# Mutating a minibinder against a pyridoxamine 5'-phosphate oxidase domain protein

The target, a pyridoxamine 5'-phosphate oxidase N-terminal domain-containing protein: MSDPWNLFGTTRTAVLTTQKRDGRPQLSNIGYQWDPATRVALISVTDTRAKTRNLRRDPRASLYVTTSDLGAYAVGEGDAELTAVSAAPDDDVVDQLVEYYRALAGEHPDWDEYRQAMVSEGRLLVRLPLTRAYGWVPDGS

The starting 63-residue minibinder: QNYSEFMDVDEDGSPIVDLLAYSFWLDKNSKEMSDAEFEELIDVLRENGLDEAAGIAERWRAR

Modelled complex:
Amino acid sequence: MSDPWNLFGTTRTAVLTTQKRDGRPQLSNIGYQWDPATRVALISVTDTRAKTRNLRRDPRASLYVTTSDLGAYAVGEGDAELTAVSAAPDDDVVDQLVEYYRALAGEHPDWDEYRQAMVSEGRLLVRLPLTRAYGWVPDGS
Amino acid sequence: QNYSEFMDVDEDGSPIVDLLAYSFWLDKNSKEMSDAEFEELIDVLRENGLDEAAGIAERWRAR
């Protein structure tokens, strides 16, 4: 049995769980960047989505990562930290979104277009330090 | 073409584009797309009211 912490970052996508006003979970597919040294997931979201509004009200979140056959999974829990919303192409949040892209894909062929898209979408970053993890990760073989 | 990497629906069922995921997708796929494939993408986006994303595709095509 492998440590469930090892499954984070083996995929590009995960399921994020946030809390609605009535306490019912809200689930969505998200992309994320993973730092195994700090155990922080970095998630790009937009200001107008339910997940973002939920996190502003209640920062408790879970991150679910699985394999395509559901044969392994890990759940990480933490309290989300949100940046400001992208408001201008040259603001600090958009600089962070540039580094987010660069870390995952390298140089964008048109950074000016990318920066404008982040602002128009009202994009921001969520830092989710995971403090607890559980799951089922069978040994490979 | 599979557009599910960047297209989704919001909580009330309206179509949306994740522009960051779209940037990843265009970077990965656009060099091998024909004019007809760009026209299909642009048509789908405009039919769904996603004019900003369609304009981005037009700029990538013009490269």
């Amino acid at each position: 049995m492998s440590d469930p912490w090892n499954l984070f970052g083996t995929t590009r996508t995960a399921v994020l769980t946030t809390q609605k006003r009535d306490g019912r979970p809200q689930l969505s597919n998200i992309g994320y960047q993973w730092d195994p040294a700090t155990r922080v997931a970095l998630i790009s979201v937009t200001d107008t989505r339910a997940k973002t509004r939920n996190l502003r009200r209640d920062p408790r979140a879970s991150l679910y990562v699985t394999t395509s056959d559901l044969g392994a999974y890990a759940v990480g829990e933490g309290d989300a930290e949100l940046t400001a919303v992208s408001a201008a192409p040259d603001d600090d949040v958009v600089d962070q979104l540039v580094e987010y892209y660069r870390a995952l894909a390298g140089e964008h062929p048109d950074w000016d277009e990318y920066r404008q898209a982040m602002v128009s979408e009202g994009r921001l970053l969520v830092r989710l330090p995971l403090t607890r993890a559980y799951g089922w990760v069978p040994d490979g073989s | 073409q599979n557009y599910s990497e960047f297209m989704d629906v919001d909580e009330d069922g309206s179509p949306i584009v994740d522009l960051l995921a779209y940037s990843f997708w265009l970077d990965k796929n656009s060099k091998e797309m024909s004019d007809a494939e760009f026209e299909e993408l642009i048509d789908v986006l405009r039919e769904n009211g996603l004019d900003e994303a369609a304009g981005i595709a037009e700029r990538w095509r013009a490269r």

The target site includes helical residues Y100, Y101, L104, A105, E113, Y114 and E121, an intervening loop, and arginines R12, R49, R53 and R123. All structures and outcomes here are computed, not measured. Mutations are always in the binder, and each variant is compared with the working design, the best so far.

## Q1M and L20E

The starting design has no reliable pose, so its contacts are unknown. How does predicted affinity change with Q1M at the N-terminus and L20E in helix 1?

It falls, and both mutations are dropped. The variant also lacks a reliable pose, so contacts cannot say why.

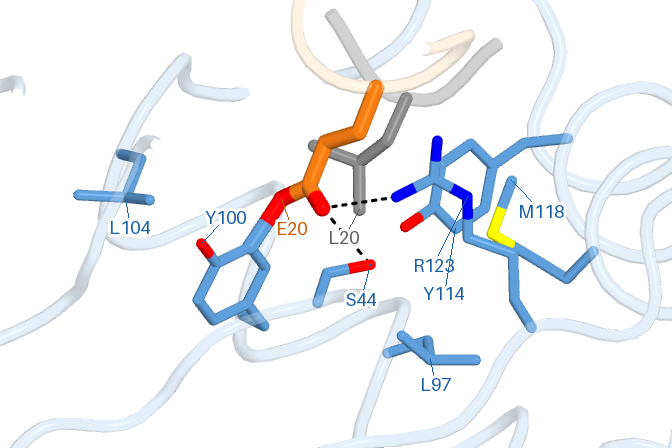
L20E near target Y100, Y114 and R123, with the old side chain gray, the new one orange and target residues blue. Dashes in these pictures mark polar contacts in a single prediction; some don't hold up in repeat predictions, and the text doesn't count them.

## E11Q and R59E

E11Q neutralizes a loop charge and R59E reverses one in helix 3. Is this variant predicted to bind more strongly or more weakly?

More weakly. With no settled pose the cause is unknown, and the starting design stays.

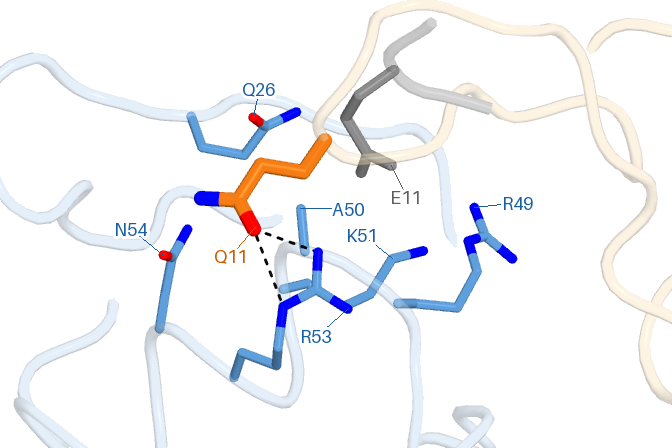
E11Q near target R49, A50 and R53.

## D27L and I56L

Do leucines replacing D27 in helix 1 and I56 in helix 3 cost any predicted binding?

Yes, and neither is kept. The binder's placement remains too uncertain to offer a reason.

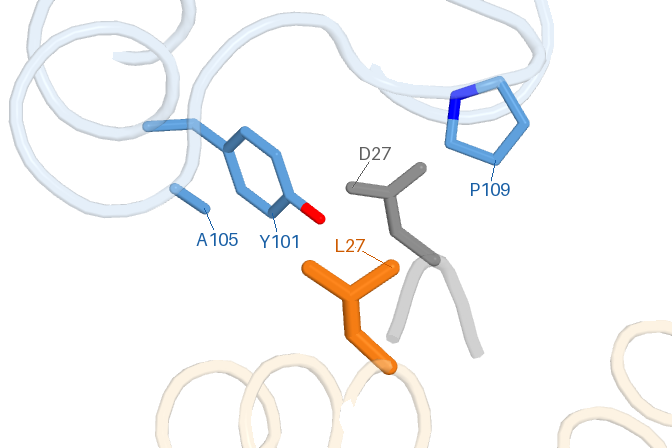
D27L near target Y101, A105 and P109.

## V17R and L19H

Would polar replacements for hydrophobic V17 in strand 2 and L19 in helix 1 help or hurt the modelled interaction?

They hurt it and are discarded, again without dependable contacts to interpret.

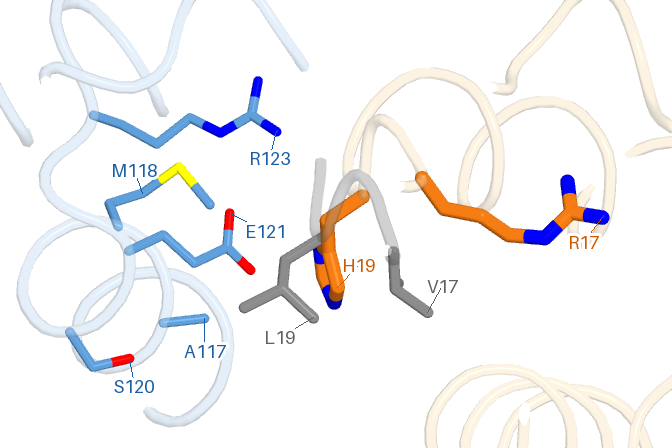
V17R and L19H near target M118, E121 and R123.

## S23R and D27H

S23 and D27 sit a turn apart on helix 1. What do S23R and D27H do to the predicted interaction?

They tighten it greatly and enter the working design. A defined pose appears: binder R23 lies against target Y114 and forms a salt bridge with E121. Binder H27 rests on target Y101 and A105, hydrogen-bonding to the tyrosine and the alanine's backbone. Charge pairing and directional bonds probably anchor the helix, though neither mutation can be credited alone.

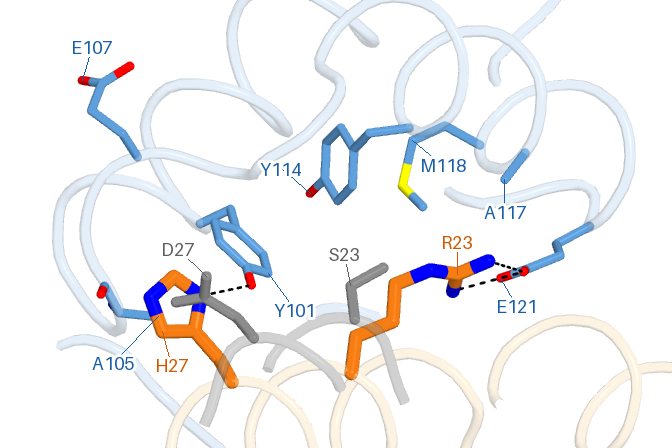
S23R and D27H near target Y101, A105, Y114 and E121.

## V9Q and H27K

V9 in strand 1 grazes target R49, while H27 bonds to target Y101 and A105. Do V9Q and H27K leave predicted binding unaffected?

No, it drops sharply, the pose becomes uncertain, and both are rejected. Flexible lysine probably cannot reproduce the histidine ring's bonding geometry, although V9Q may contribute.

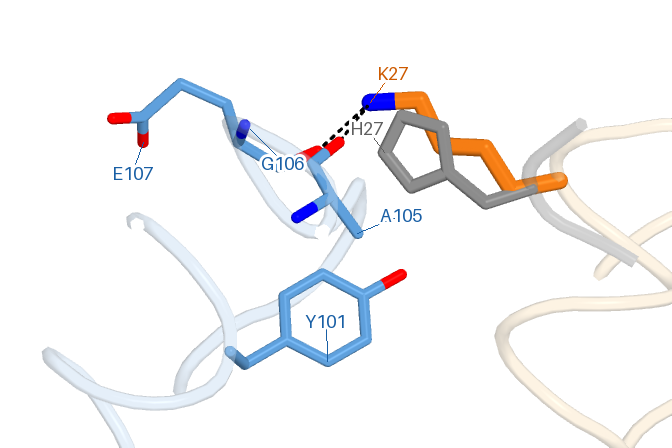
H27K near target Y101, A105 and E107.

## L20E and K28R

L20 touches target Y100, Y114 and R123; K28, also in helix 1, has no lasting contact. How does predicted affinity respond to L20E and K28R?

It rises, and both are kept. Binder E20 hydrogen-bonds to target Y114, and binder R28 lies against target R12. These contacts may outweigh the like charges now close together, R28 with target R12 and R23 with target R123. L20E lost earlier beside Q1M, so its value may depend on an anchored helix or on its partner mutation.

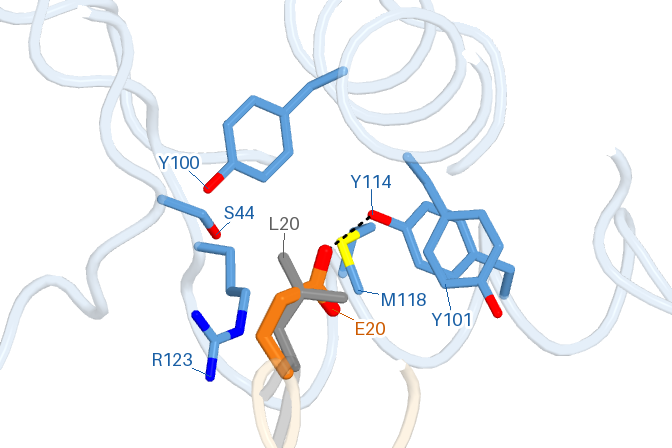
L20E near target Y100, Y114 and R123.

## I16A and F24D

I16 in strand 2 touches target R49, and F24 in helix 1 covers target Y100, Y101, L104 and A105. Is the I16A, F24D variant a stronger or weaker predicted binder?

Much weaker, with no trustworthy pose, so it is dropped. A charge on that hydrophobic patch is probably costly, and alanine may also give up packing.

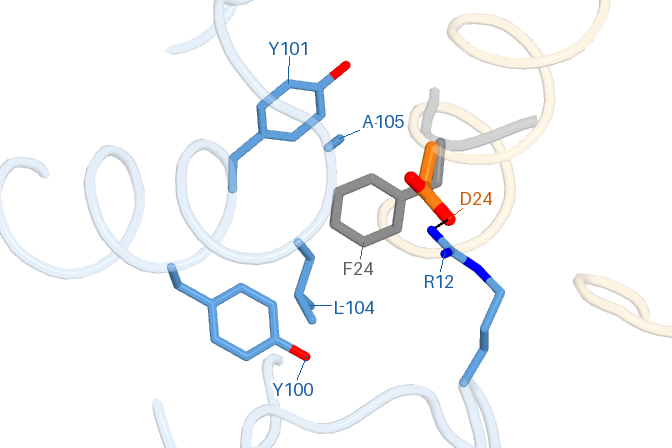
F24D near target Y100, Y101, L104 and A105.

## H27L and E52H

H27 bonds to target Y101 and A105, while E52 in helix 3 sits near the like-charged target E121. Do H27L and E52H cost any predicted binding?

Yes, a great deal, and neither stays. Binder H52 hydrogen-bonds to target E121, but L27 merely touches target A105. Binder D8 and D18 lose their salt bridges, and E20 switches its hydrogen bond from target Y114 to Y100. Losing histidine's bonds may let the binder shift.

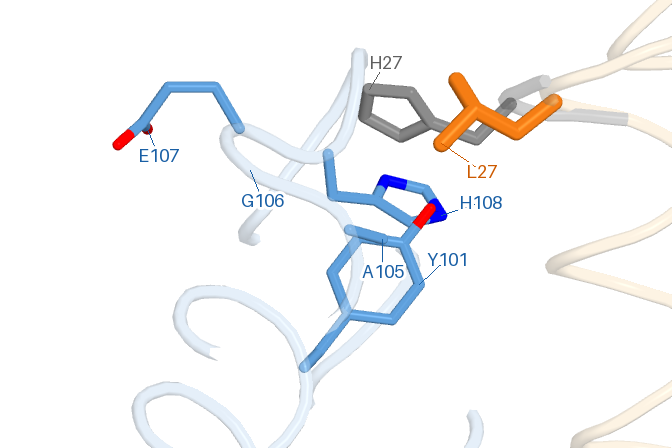
H27L near target Y101, A105 and G106.

## F24I and E39D

F24 covers target Y100, Y101, L104 and A105; E39 in helix 2 has no regular partner. Would F24I and E39D help or hurt the modelled interaction?

They help, and both are carried forward. I24 retains target Y101, L104 and A105, while binder E20 now also reaches target S44, Y100 and R123. A smaller hydrophobic side chain may let the helix seat better, though an indirect effect of E39D remains possible.

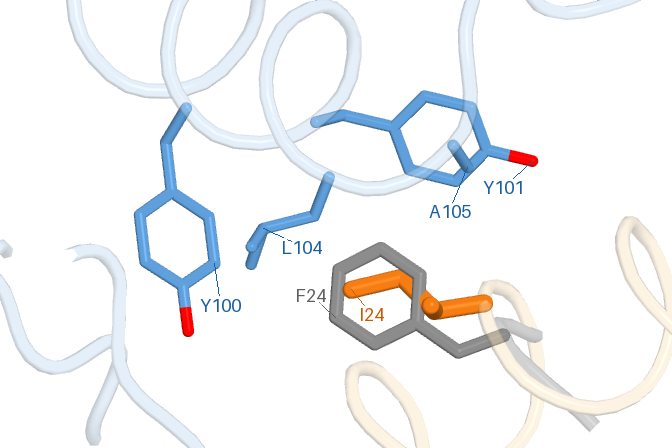
F24I near target Y100, Y101, L104 and A105.

## Q1M and D8I

Q1 makes no stable contact, and D8 in strand 1 forms a salt bridge with target R49. What do Q1M and D8I do to the predicted interaction?

They loosen it and are dropped. I8 only brushes target R49, so the missing charge pair is the likely cause.

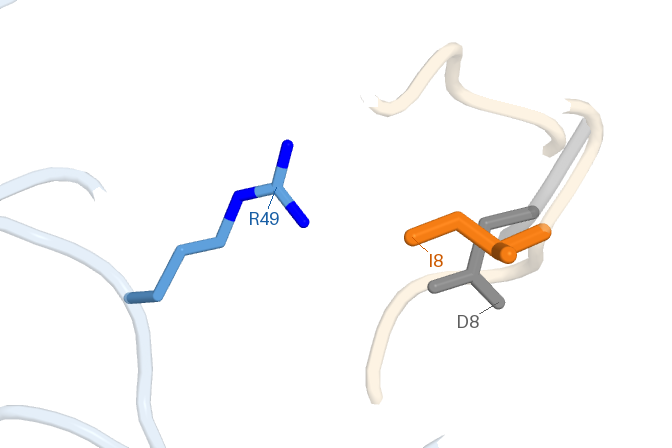
D8I near target R49.

## H27N and R28K

H27 bonds to target Y101 and A105; R28 touches target R12 and bonds to the backbone of L104. Is predicted binding unaffected by H27N and R28K?

No, it falls steeply, and both are rejected. N27 keeps the bond to target A105 but loses Y101, while K28 only skims target R12. The histidine ring and arginine's guanidinium group seem to combine packing and bonding in ways these similar residues cannot.

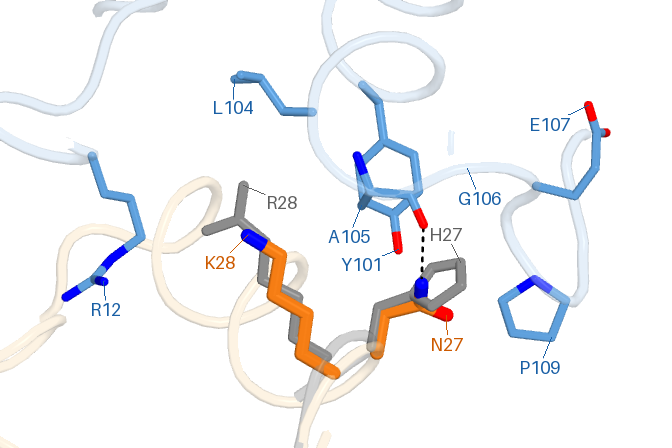
H27N and R28K near target R12, Y101, L104 and A105.

## E5W and R28F

Loop residue E5 forms a salt bridge with target R12, and R28 bonds to target L104. How does predicted affinity change with E5W and R28F?

It falls, so the working design stands. W5 meets target T13 and F28 meets target R12 and A105, but aromatic packing apparently fails to repay the lost polar bonds.

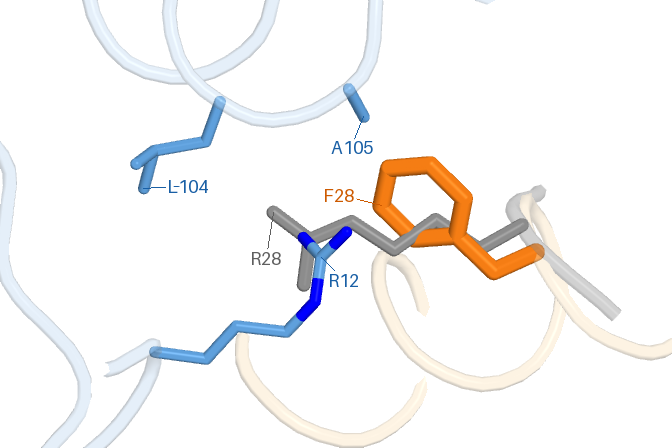
R28F near target R12, L104 and A105.

## R23F and R63K

R23 pairs with target E121, and C-terminal R63 with target E113. Is the R23F, R63K variant expected to bind more strongly or more weakly?

More weakly, and it is set aside. F23 spreads across target Y101, H108, E113, Y114, A117 and M118, and K63 still touches target P109. Both salt bridges vanish, which probably outweighs the wider packing.

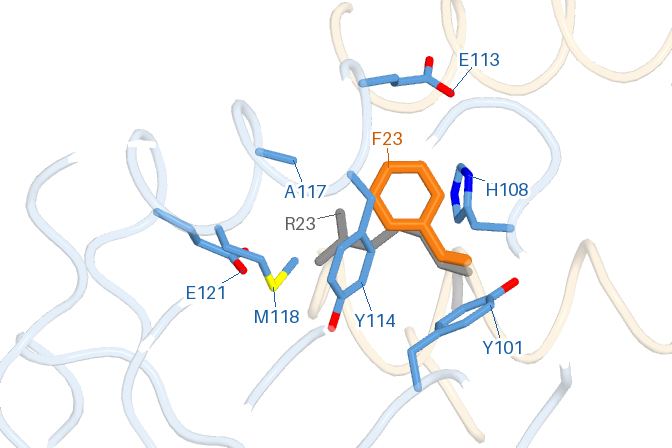
R23F near target Y101, Y114, M118 and E121.

## D18E and R28P

Loop residue D18 pairs with target R123, while R28 contacts target R12 and L104. Do D18E and R28P cost any predicted binding?

Yes, the loss is large, and neither is kept. E18 preserves the salt bridge, but P28 makes no lasting contact. Proline is the likelier cause, since it may also distort helix 1.

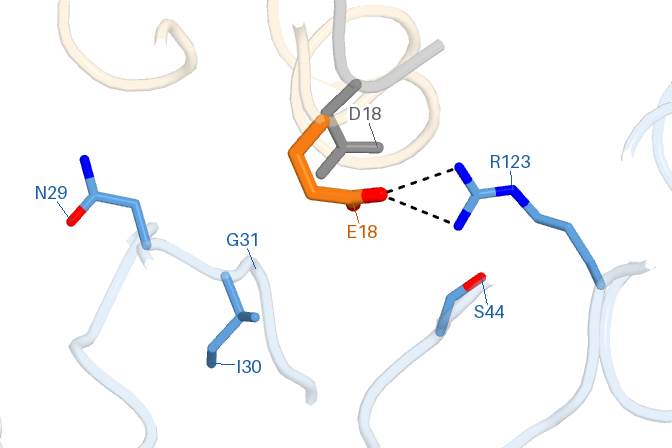
D18E near target S44 and R123.

## E5R and V9A

E5 pairs with target R12, and V9 lightly touches target R49. Would E5R and V9A help or hurt the modelled interaction?

They hurt it and are discarded. Neither new residue holds a contact. Reversing the charge facing target R12 probably costs more than is gained elsewhere, including a salt bridge from binder R63 to target D110.

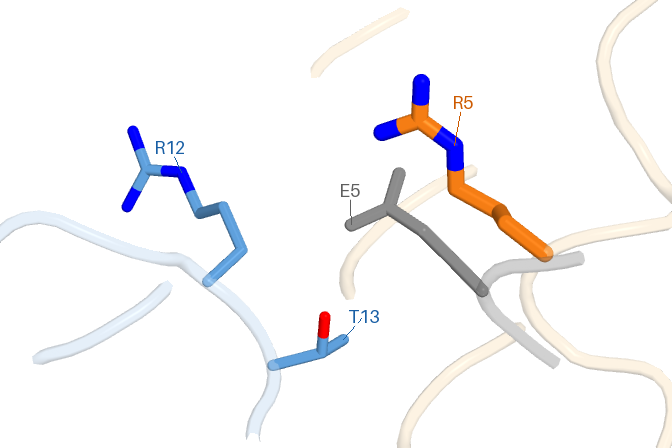
E5R near target R12 and T13.

## D18W and E20F

D18 pairs with target R123, while E20 touches target S44, Y100 and R123 and bonds to Y114. What do D18W and E20F do to the predicted interaction?

They loosen it greatly and are rejected. No reliable pose remains to inspect, but bulky rings may crowd this spot while removing its polar bonds.

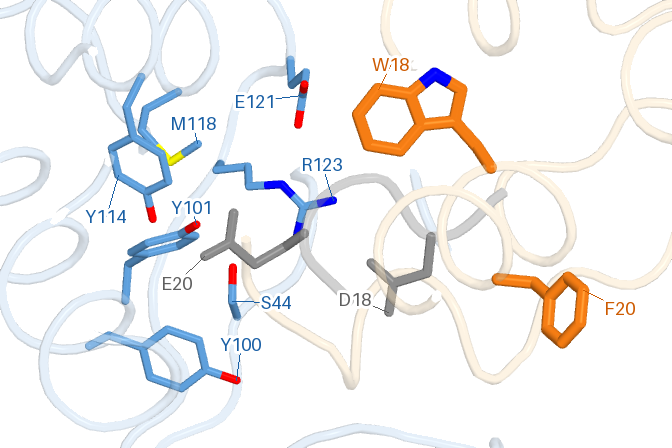
D18W and E20F laid onto the earlier design's pose, near target Y100, Y114 and R123.

## The resulting design

The best design overall carries L20E, S23R, F24I, D27H, K28R and E39D. It has a confident pose and is predicted to bind far better than the start.

Its sequence: QNYSEFMDVDEDGSPIVDLEAYRIWLHRNSKEMSDAEFDELIDVLRENGLDEAAGIAERWRAR

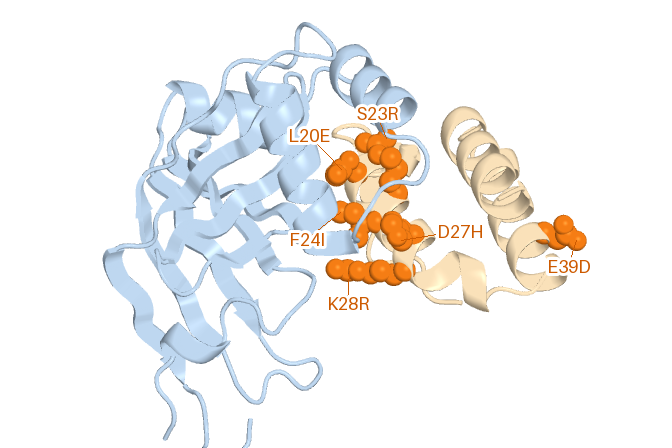
The final complex, with the target pale blue, the binder pale orange and side chains that differ from the start as orange spheres.

## What this target wants

The predictions favor an interface carried by binder helix 1, although paired mutations make each position's role an inference. They favor glutamate at 20 for target Y114, arginine at 23 for target E121, and a moderately sized hydrophobic residue at 24 for target Y101, L104 and A105. Histidine at 27 suits target Y101 and the A105 backbone, and arginine at 28 reaches the target's L104 backbone.

Around this core they favor complementary charges: binder E5, D8, E11 and D18 facing target R12, R49, R53 and R123 respectively, and binder R59 and R63 facing target E113. They disfavor trading salt bridges for hydrophobic bulk, replacing H27, placing an acid at 24 or putting proline at 28.